# Reworking a two-helix minibinder against a DUF4145 domain

The surface at issue is mostly helical, with a nonpolar middle and charged or polar groups around it. It belongs to a DUF4145 domain-containing protein from Streptomyces, and the binder covering it is a 64-residue minibinder that lays two helices across it. Every structure and every binding outcome described here was computed by a predictive model, and none was measured in a laboratory.

Target sequence: MKQLDIARRRAQPNRLIEVRHVALGLRDDLVAGWVESVVELVHADTYSDYLEMADGLLAKGYKDAAAVITGTSLEVHVRALCVKSGVATAVAGKPKKADTMNADLKKAGVYDGLQQKQVTAWMDLRNKAAHGNYGDYDEHQVRLFIDGVQAFLMKYPA

Starting binder sequence: MSEKEEKRARAEAVMKLVARQAKKFDKRMEELEKEGISEREQFLLRKDFGDMVEVILDEVERQL

Structure prediction before any mutation:
Amino acid sequence: MKQLDIARRRAQPNRLIEVRHVALGLRDDLVAGWVESVVELVHADTYSDYLEMADGLLAKGYKDAAAVITGTSLEVHVRALCVKSGVATAVAGKPKKADTMNADLKKAGVYDGLQQKQVTAWMDLRNKAAHGNYGDYDEHQVRLFIDGVQAFLMKYPA
Amino acid sequence: MSEKEEKRARAEAVMKLVARQAKKFDKRMEELEKEGISEREQFLLRKDFGDMVEVILDEVERQL
């Protein structure tokens, strides 16, 4: 665990290369097995990549990763809404935190205070998952989280 | 299929999903780089994706 954590941190600039090598190894092991259809790959291009991954993870029994990834998709979208709306995404050379961008979008009138509270509650669920508080939520809450964020993205397109 | 075989099959399915998403991420990063995103934005997007993959791998390990 500690050595893996250190390697992950030290290798951040090239993590995608490491993931590809692991994934290619598993792909080779799966060559004799089952393969997804081309139709599903085409449909994947019509959805947010992050929410598609979260949905697949939840379906395979990985609620904690699904929660973190859903919250990441939400933060990316909130940042995109800021750009579209002329709201700054950085302060003093640092990226704004999700809570700050959420408040700024409400202040700018992109959405109302009820929506701001909902976004805050969604980010709190992601934070529980990110901090290892896995018992503080269940698969049903994560299902609602994914579905709610999907609806939010459609209602407030960037 | 035994419980151990089913858990491995789920882990393998997740790693295939991750591989597909990594390819999509690389394509999106190429597009954003052509649009001139800052070096800081590139770093943050790559860090966010990498952190997401690590969360997935950690849970896969916990369940195996």

On the target, M53, L57 and I69 formed a greasy patch, Y50 and Y62 added aromatic rings, and D49, E52 and D64 supplied negative charge. Binder helix 1 placed V14 and L17 near L57 and paired K24 with D49 and E52. Binder helix 2 set M52, V55 and I56 on the nonpolar patch, while E59, R62 and Q63 made polar contacts near D64 and G61. Each design below was compared with the parent sequence, meaning the best design up to that point.

## 1. E12S, R28M and F49L

The E12S, R28M and F49L variant looked like a much worse predicted binder than the parent sequence, which was kept. Binder residues E12 and R28 had no steady target contact, whereas F49 lay against target Y50. The model found no dependable placement for the new design. Losing the aromatic ring at 49 may have weakened the contact with Y50, but the three replacements were not separated.

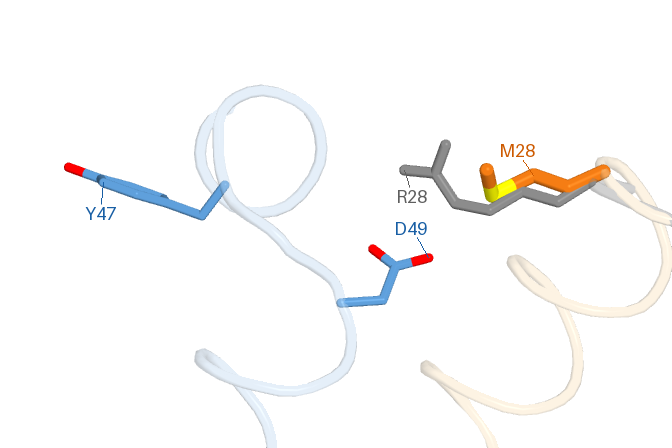
Close-up of R28M laid onto the earlier pose, with the old side chain gray, the new one orange and target residues Y47 and D49 blue. The close-ups each come from a single predicted structure, whose polar contacts are dashed; the text counts only contacts that most of the models share.

## 2. R10D, M52L and I56Y

Introducing R10D, M52L and I56Y was predicted to lower binding to the target sharply, so the parent sequence stayed. Binder R10 had hydrogen-bonded to the backbone of target K60, M52 had rested on Y50 and I69, and I56 had filled space by M53, L57 and I69. No reliable pose emerged. Aspartate is shorter than arginine and oppositely charged, so it probably could not replace R10's bond; the other two changes may also have mattered.

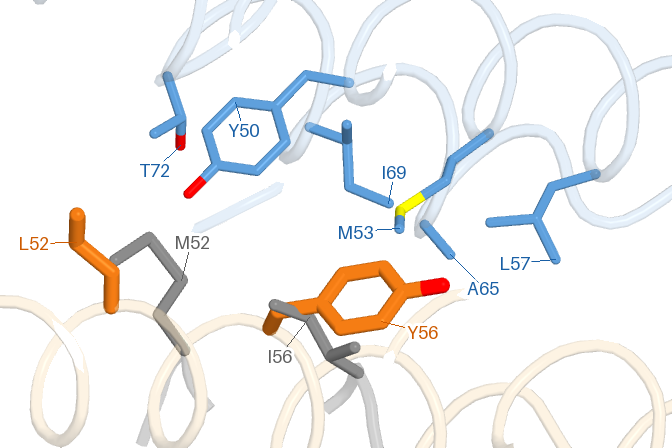
Close-up of M52L and I56Y beside target residues Y50, M53, L57, A65, I69 and T72.

## 3. A13K, A19V and E59W

Within the binder, the A13K, A19V and E59W change was predicted to decrease affinity for the target greatly, and it was not carried forward. A13 had touched target K60, and A19 had no steady contact. E59 had sat against Y62 and D64, with its side chain hydrogen-bonded to the backbone of D64 and A65. The new pose could not be trusted. A likely problem was charge: A13K brought a second lysine to K60. Even so, E59W could equally have been to blame.

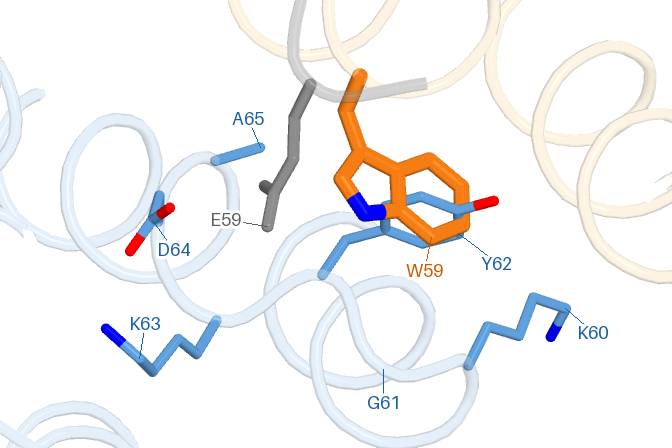
Close-up of E59W laid onto the earlier pose, with target residues K60, G61, Y62, K63, D64 and A65.

## 4. V14T, E54D and E59A

The V14T, E54D and E59A variant looked like a far weaker predicted binder than the parent sequence, which remained in place. V14 had packed against target L57, K60 and Y62; E54 had no steady contact; E59 had bonded to the D64 and A65 backbone. The model settled on no convincing arrangement. Alanine cannot make the side-chain hydrogen bonds of glutamate, which may explain part of the loss, although V14T also changed a contact residue.

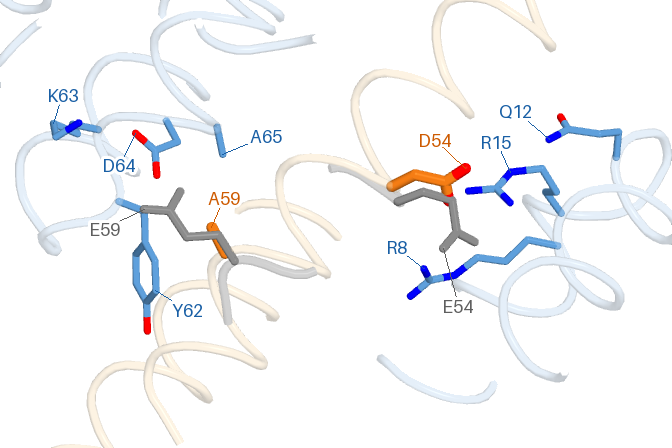
Close-up of E54D and E59A laid onto the earlier pose, with target residues R8, Q12, R15, Y62, K63, D64 and A65.

## 5. R28L, E54G and I56A

Introducing R28L, E54G and I56A was predicted to cut binding to the target heavily, leaving the parent sequence unchanged. Only I56 had a steady target contact, against M53, L57 and I69; R28 and E54 had none. The replacement complex had no trustworthy pose. Alanine is much smaller than isoleucine, so it probably covered less of that nonpolar patch, but this design did not test I56A alone.

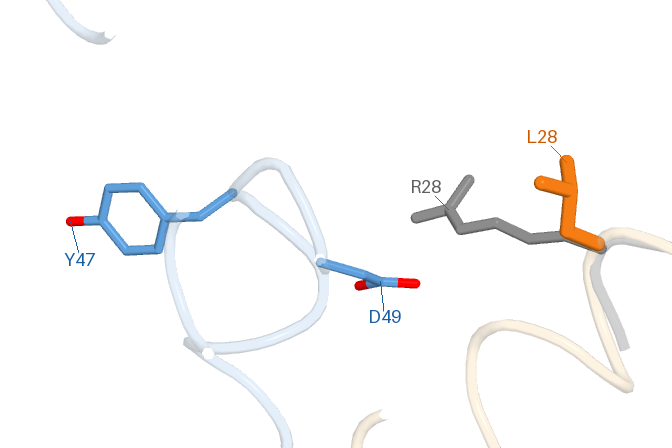
Close-up of R28L laid onto the earlier pose, with target residues Y47 and D49.

## 6. R28Y, L44M and V60F

Within the binder, the R28Y, L44M and V60F change was predicted to reduce affinity for the target by a large margin, and the parent sequence was retained. R28 and L44 had no steady target contact, while V60 rested on target Y62. No placement could be relied on afterward. Phenylalanine is bulkier than valine and may have crowded Y62, but the contacts cannot show which replacement did the harm.

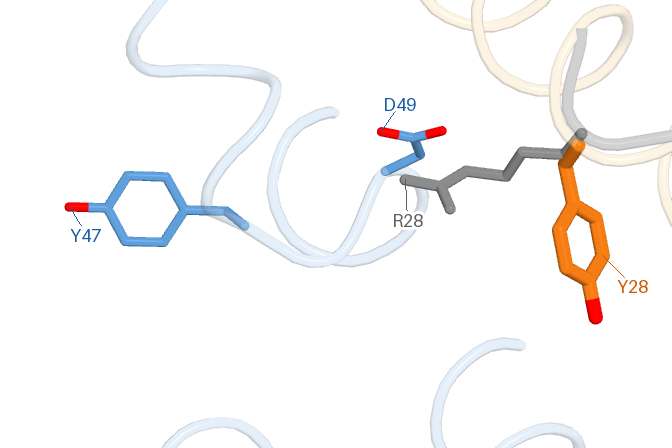
Close-up of R28Y laid onto the earlier pose, with target residues Y47 and D49.

## 7. D58E, E59D and R62A

The D58E, E59D and R62A variant looked like a much poorer predicted binder than the parent sequence, which was kept. D58 had only brushed target R8, E59 had held the D64 and A65 backbone, and R62 had formed a salt bridge with D64 and a hydrogen bond to Y134. The model offered no secure pose. R62A removed a positive charge opposite D64, a plausible cause, though E59D altered a neighboring polar contact too.

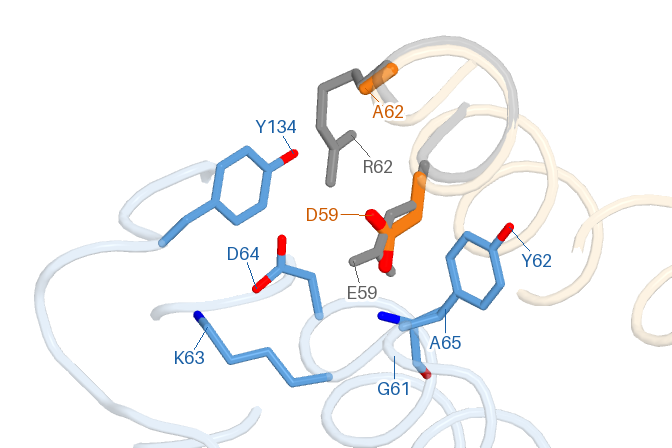
Close-up of E59D and R62A laid onto the earlier pose, with target residues G61, Y62, K63, D64, A65 and Y134.

## 8. E6K, L17F and E54Q

Introducing E6K, L17F and E54Q was predicted to leave binding to the target about the same, and the parent sequence stayed. F17 kept L17's contacts with target M53, G56 and L57 and added K60. Positions 6 and 54 had no steady contact before or after. The pose also shifted, costing R10's bond to the K60 backbone, A13's contact with K60 and V14's contact with L57. The larger ring's extra contact may have been offset by those losses.

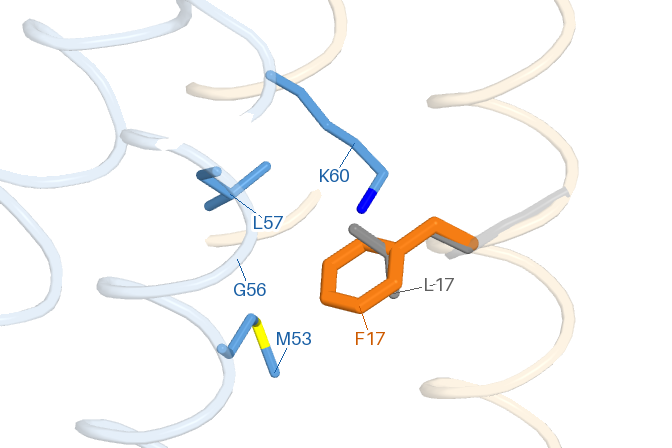
Close-up of L17F, with the old binder laid onto the new pose and target residues M53, G56, L57 and K60 drawn.

## 9. E12R, F25M and V53N

Within the binder, the E12R, F25M and V53N change was predicted to lower affinity for the target severely, so nothing was carried forward. E12 had no steady contact, F25 lightly met target L16 and Y50, and V53 lightly met V19. No well-supported pose was found. Asparagine is polar and suits a valine neighbor poorly, but such slight original contacts do not really explain so large a drop.

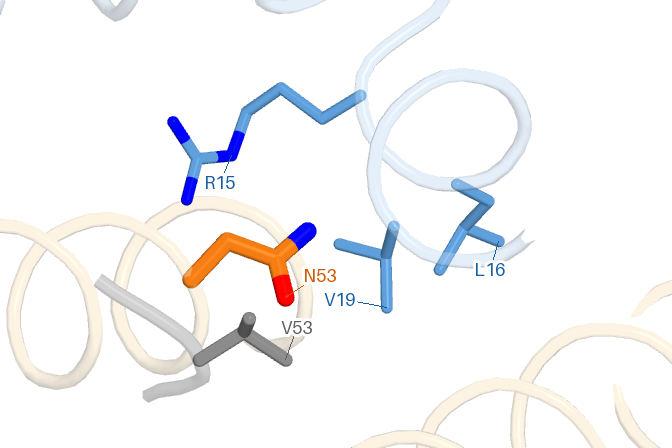
Close-up of V53N laid onto the earlier pose, with target residues R15, L16 and V19.

## 10. R8L, K16E and E41Q

The R8L, K16E and E41Q variant looked like a better predicted binder than the parent sequence, and it became the new parent. None of the three original residues had a steady target contact. L8 now grazed target Q3, E16 still touched nothing steadily, and Q41 lay against V38. With a shifted pose, binder F43 also reached L26. Removing the negative charge at 41 may have eased packing near nonpolar V38, but the gain belongs to the set.

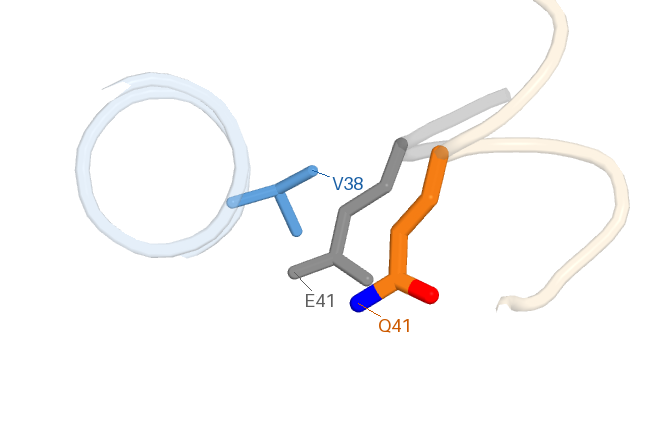
Close-up of E41Q, with the old binder laid onto the new pose and target residue V38 drawn.

## 11. F25H, D48Q and I56V

Introducing F25H, D48Q and I56V was predicted to raise binding to the target, and this design became the parent sequence. Position 25 had no steady contact before or after. Q48 gained a hydrogen bond to target Y50 and packed against it, where D48 had made no steady contact. V56 kept L57 but gave up M53 and I69, and the pose moved. The new polar contact at Y50 may have outweighed the smaller side chain at 56.

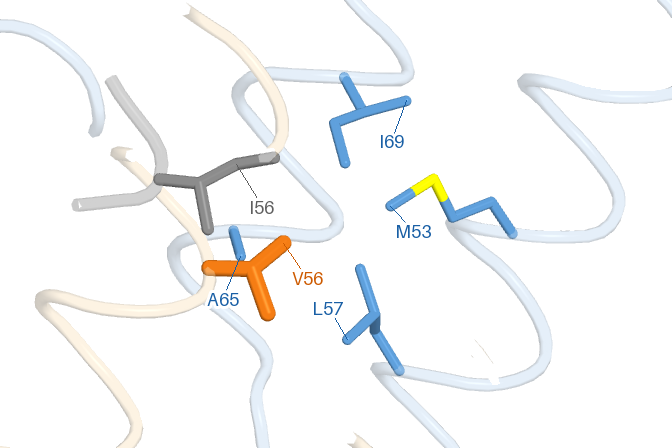
Close-up of I56V beside target residues M53, L57, A65 and I69.

## 12. A13M and R62N

Within the binder, the A13M and R62N change was predicted to decrease affinity for the target greatly, and the parent sequence was kept. M13 still packed on target K60, as A13 had. N62, however, lost the salt bridge with D64 and all steady contact with Y134, while the pose shifted. Asparagine carries no charge to pair with D64, which probably contributed, though A13M was not tested separately.

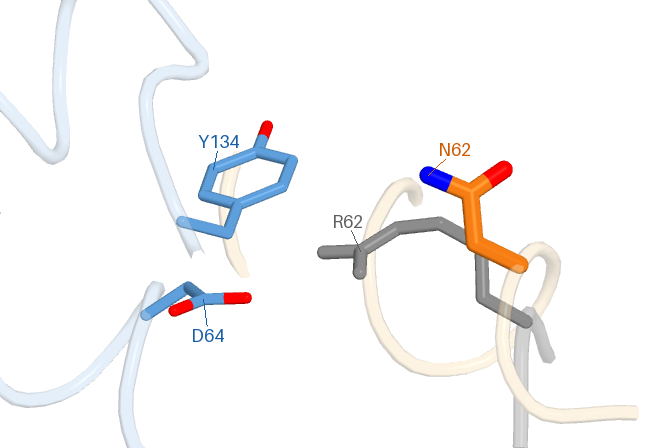
Close-up of R62N beside target residues D64 and Y134.

## 13. V14A and M52L

The V14A and M52L variant looked like a better predicted binder than the parent sequence and replaced it. A14 kept only the contact with target Y62, giving up L57 and K60. L52 held Y50 and I69 and added T72 as the pose shifted. Leucine remained a good nonpolar match for I69, which may have helped, but the result does not divide the benefit between the two positions.

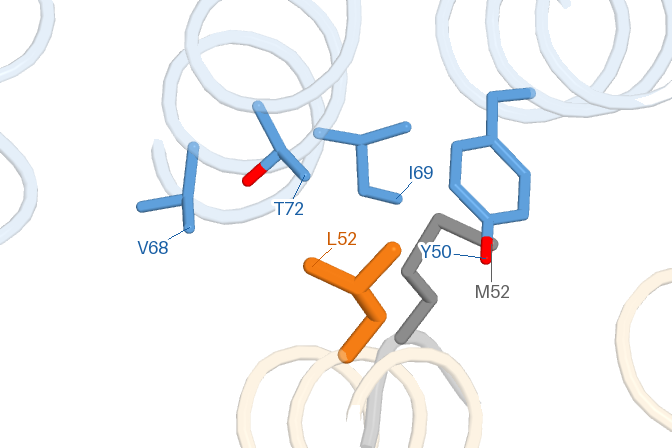
Close-up of M52L beside target residues Y50, V68, I69 and T72.

## 14. K24Y, F43N and V60L

Introducing K24Y, F43N and V60L was predicted to weaken binding to the target drastically, so the parent sequence stood. K24 had formed a salt bridge with target E52, F43 had packed on V22, and V60 had covered L4 and Y62. The new design had no pose worth trusting. Tyrosine at 24 lacked lysine's positive charge, and asparagine at 43 was polar beside V22; either loss could have contributed.

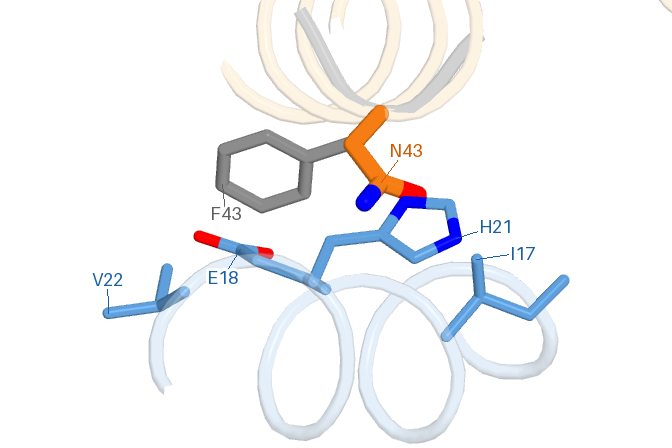
Close-up of F43N laid onto the earlier pose, with target residues I17, E18, H21 and V22.

## 15. V56W and L57W

Within the binder, the V56W and L57W change was predicted to make little difference to affinity for the target, and the parent sequence was retained. W56 kept target L57 and A65 and added Y62. W57 kept R8 and added M1, L4 and D5. The pose shifted, with A14 now reaching K60 and F49 reaching M53. The larger rings gained contacts, yet the contacts do not show why this brought no predicted benefit.

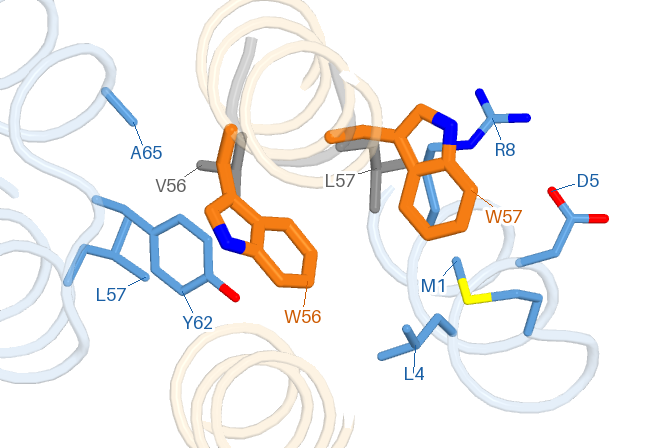
Close-up of V56W and L57W beside target residues M1, L4, D5, R8, L57, Y62 and A65.

## 16. L8Y, V56K and E59Q

The L8Y, V56K and E59Q variant looked like a far worse predicted binder than the parent sequence, which was kept. L8 had only grazed target M1, and V56 had packed on L57 and A65. E59 had packed on Y62 and D64 and bonded to the backbone of K63, D64 and A65. No credible pose remained. Lysine's charge probably sat badly beside nonpolar L57 and A65, but E59Q also altered an important contact residue.

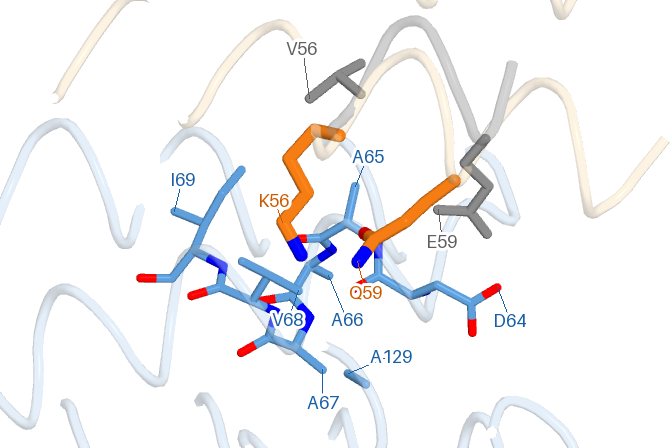
Close-up of V56K and E59Q laid onto the earlier pose, with target residues D64, A65, A66, A67, V68, I69 and A129.

## 17. M15E, Q21N and L44R

Introducing M15E, Q21N and L44R was predicted to leave binding to the target roughly intact, and the parent sequence did not change. E15 lost M15's nonpolar contact with target L4 and only brushed Q12. N21 still packed on M53, while R44 lightly touched E36. In the shifted pose, binder R10 also packed on Y62. These small losses and gains may have balanced.

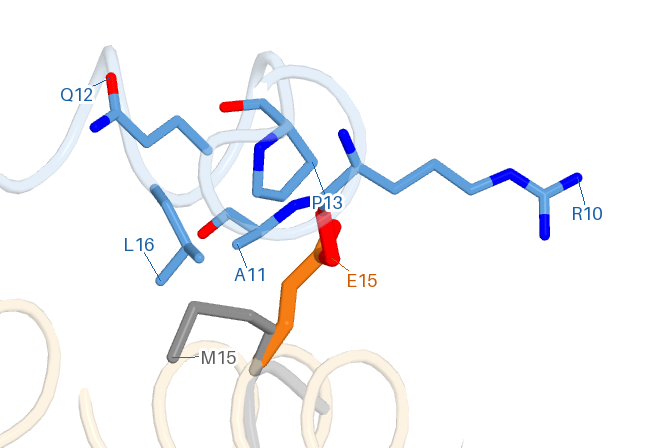
Close-up of M15E, with the old binder laid onto the new pose and target residues R10, A11, Q12, P13 and L16 drawn.

## 18. A13Q and A14L

Within the binder, the A13Q and A14L change was predicted to reduce affinity for the target very substantially, and it was set aside. A13 had packed on target K60 and A14 on Y62. The model could not place the new design with confidence. Both replacements were larger than alanine, so crowding is a reasonable inference, though the pair was not split.

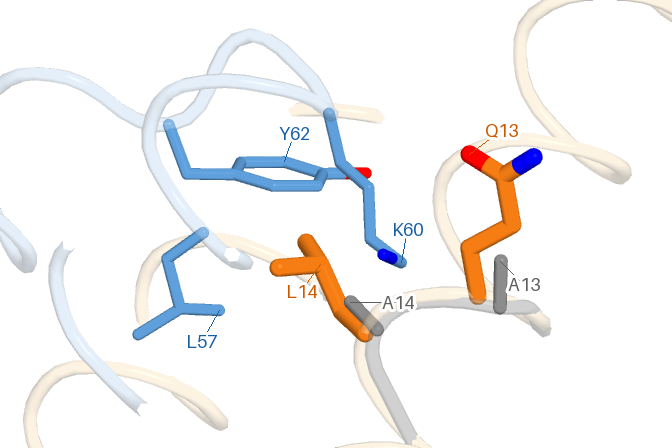
Close-up of A13Q and A14L laid onto the earlier pose, with target residues L57, K60 and Y62.

## 19. E35H, F43H and Q63L

The E35H, F43H and Q63L variant looked like a much worse predicted binder than the parent sequence, which was kept. H35 exchanged E35's hydrogen bond to target H43 for packing on V38. H43 of the binder lost F43's contact with V22, and L63 kept Y62 but lost the bond to the G61 backbone. The shifted pose gained L17 on M53, a K24 salt bridge with D49, and L32 on V42. Leucine could not replace glutamine's hydrogen bond, one probable cost among several.

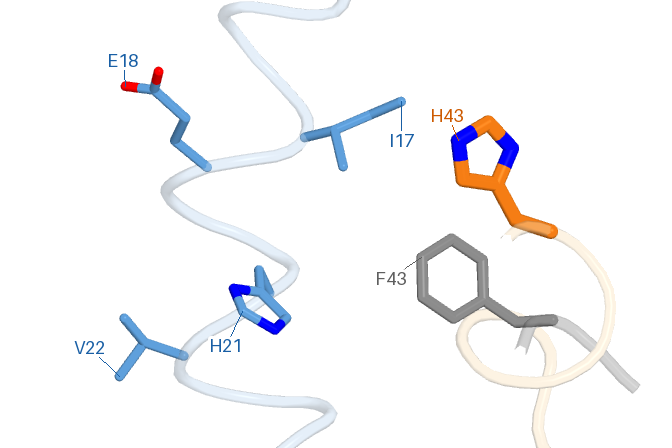
Close-up of F43H beside target residues I17, E18, H21 and V22.

## The best design and what this target wants

The best design was the one from section 13. It carried R8L, V14A, K16E, F25H, E41Q, D48Q, M52L and I56V, and was predicted to bind far better than the starting sequence.

Best binder sequence: MSEKEEKLARAEAAMELVARQAKKHDKRMEELEKEGISERQQFLLRKQFGDLVEVVLDEVERQL

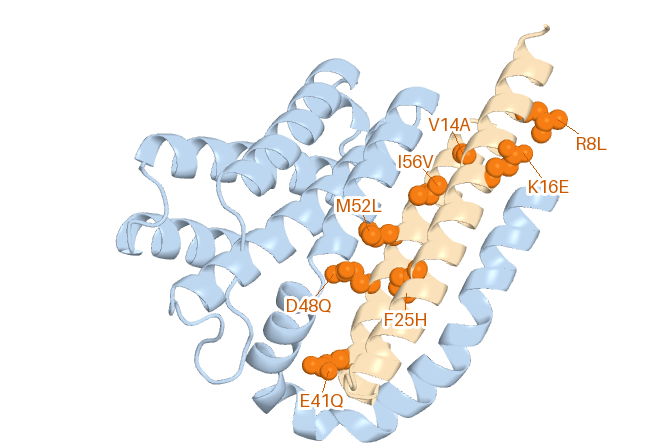
The whole final complex, with the target pale blue, the binder pale orange and side chains that differ from the start shown as orange spheres.

The predictions favored a nonpolar center with a polar edge. At binder position 52, methionine or leucine suited target Y50 and I69. Position 56 tolerated valine, and tryptophan in one neutral design, while designs with alanine, tyrosine or lysine there fared badly; size alone does not explain that pattern. F43 was worth keeping against V22, since both polar replacements appeared in much weaker designs. V60 also looked best left alone beside L4 and Y62.

At the edge, the predictions favored R62 for its charge opposite D64 and its contact with Y134. They also favored E59 for its bonds to the target backbone, despite the nearby like charge of D64: every design that changed either residue fell sharply. K24 paired with E52, Q48 met Y50, and Q63 held the G61 backbone. On helix 1, alanine was the safest choice at 13, and it served well at 14.

What to avoid, then, is charge in the nonpolar center, loss of the polar contacts around D64, and added bulk at 13 and 14. These lessons keep some doubt, because every design combined replacements. Designs changing R28 also did poorly though it made no steady contact, so a residue that seems idle is not necessarily free to change.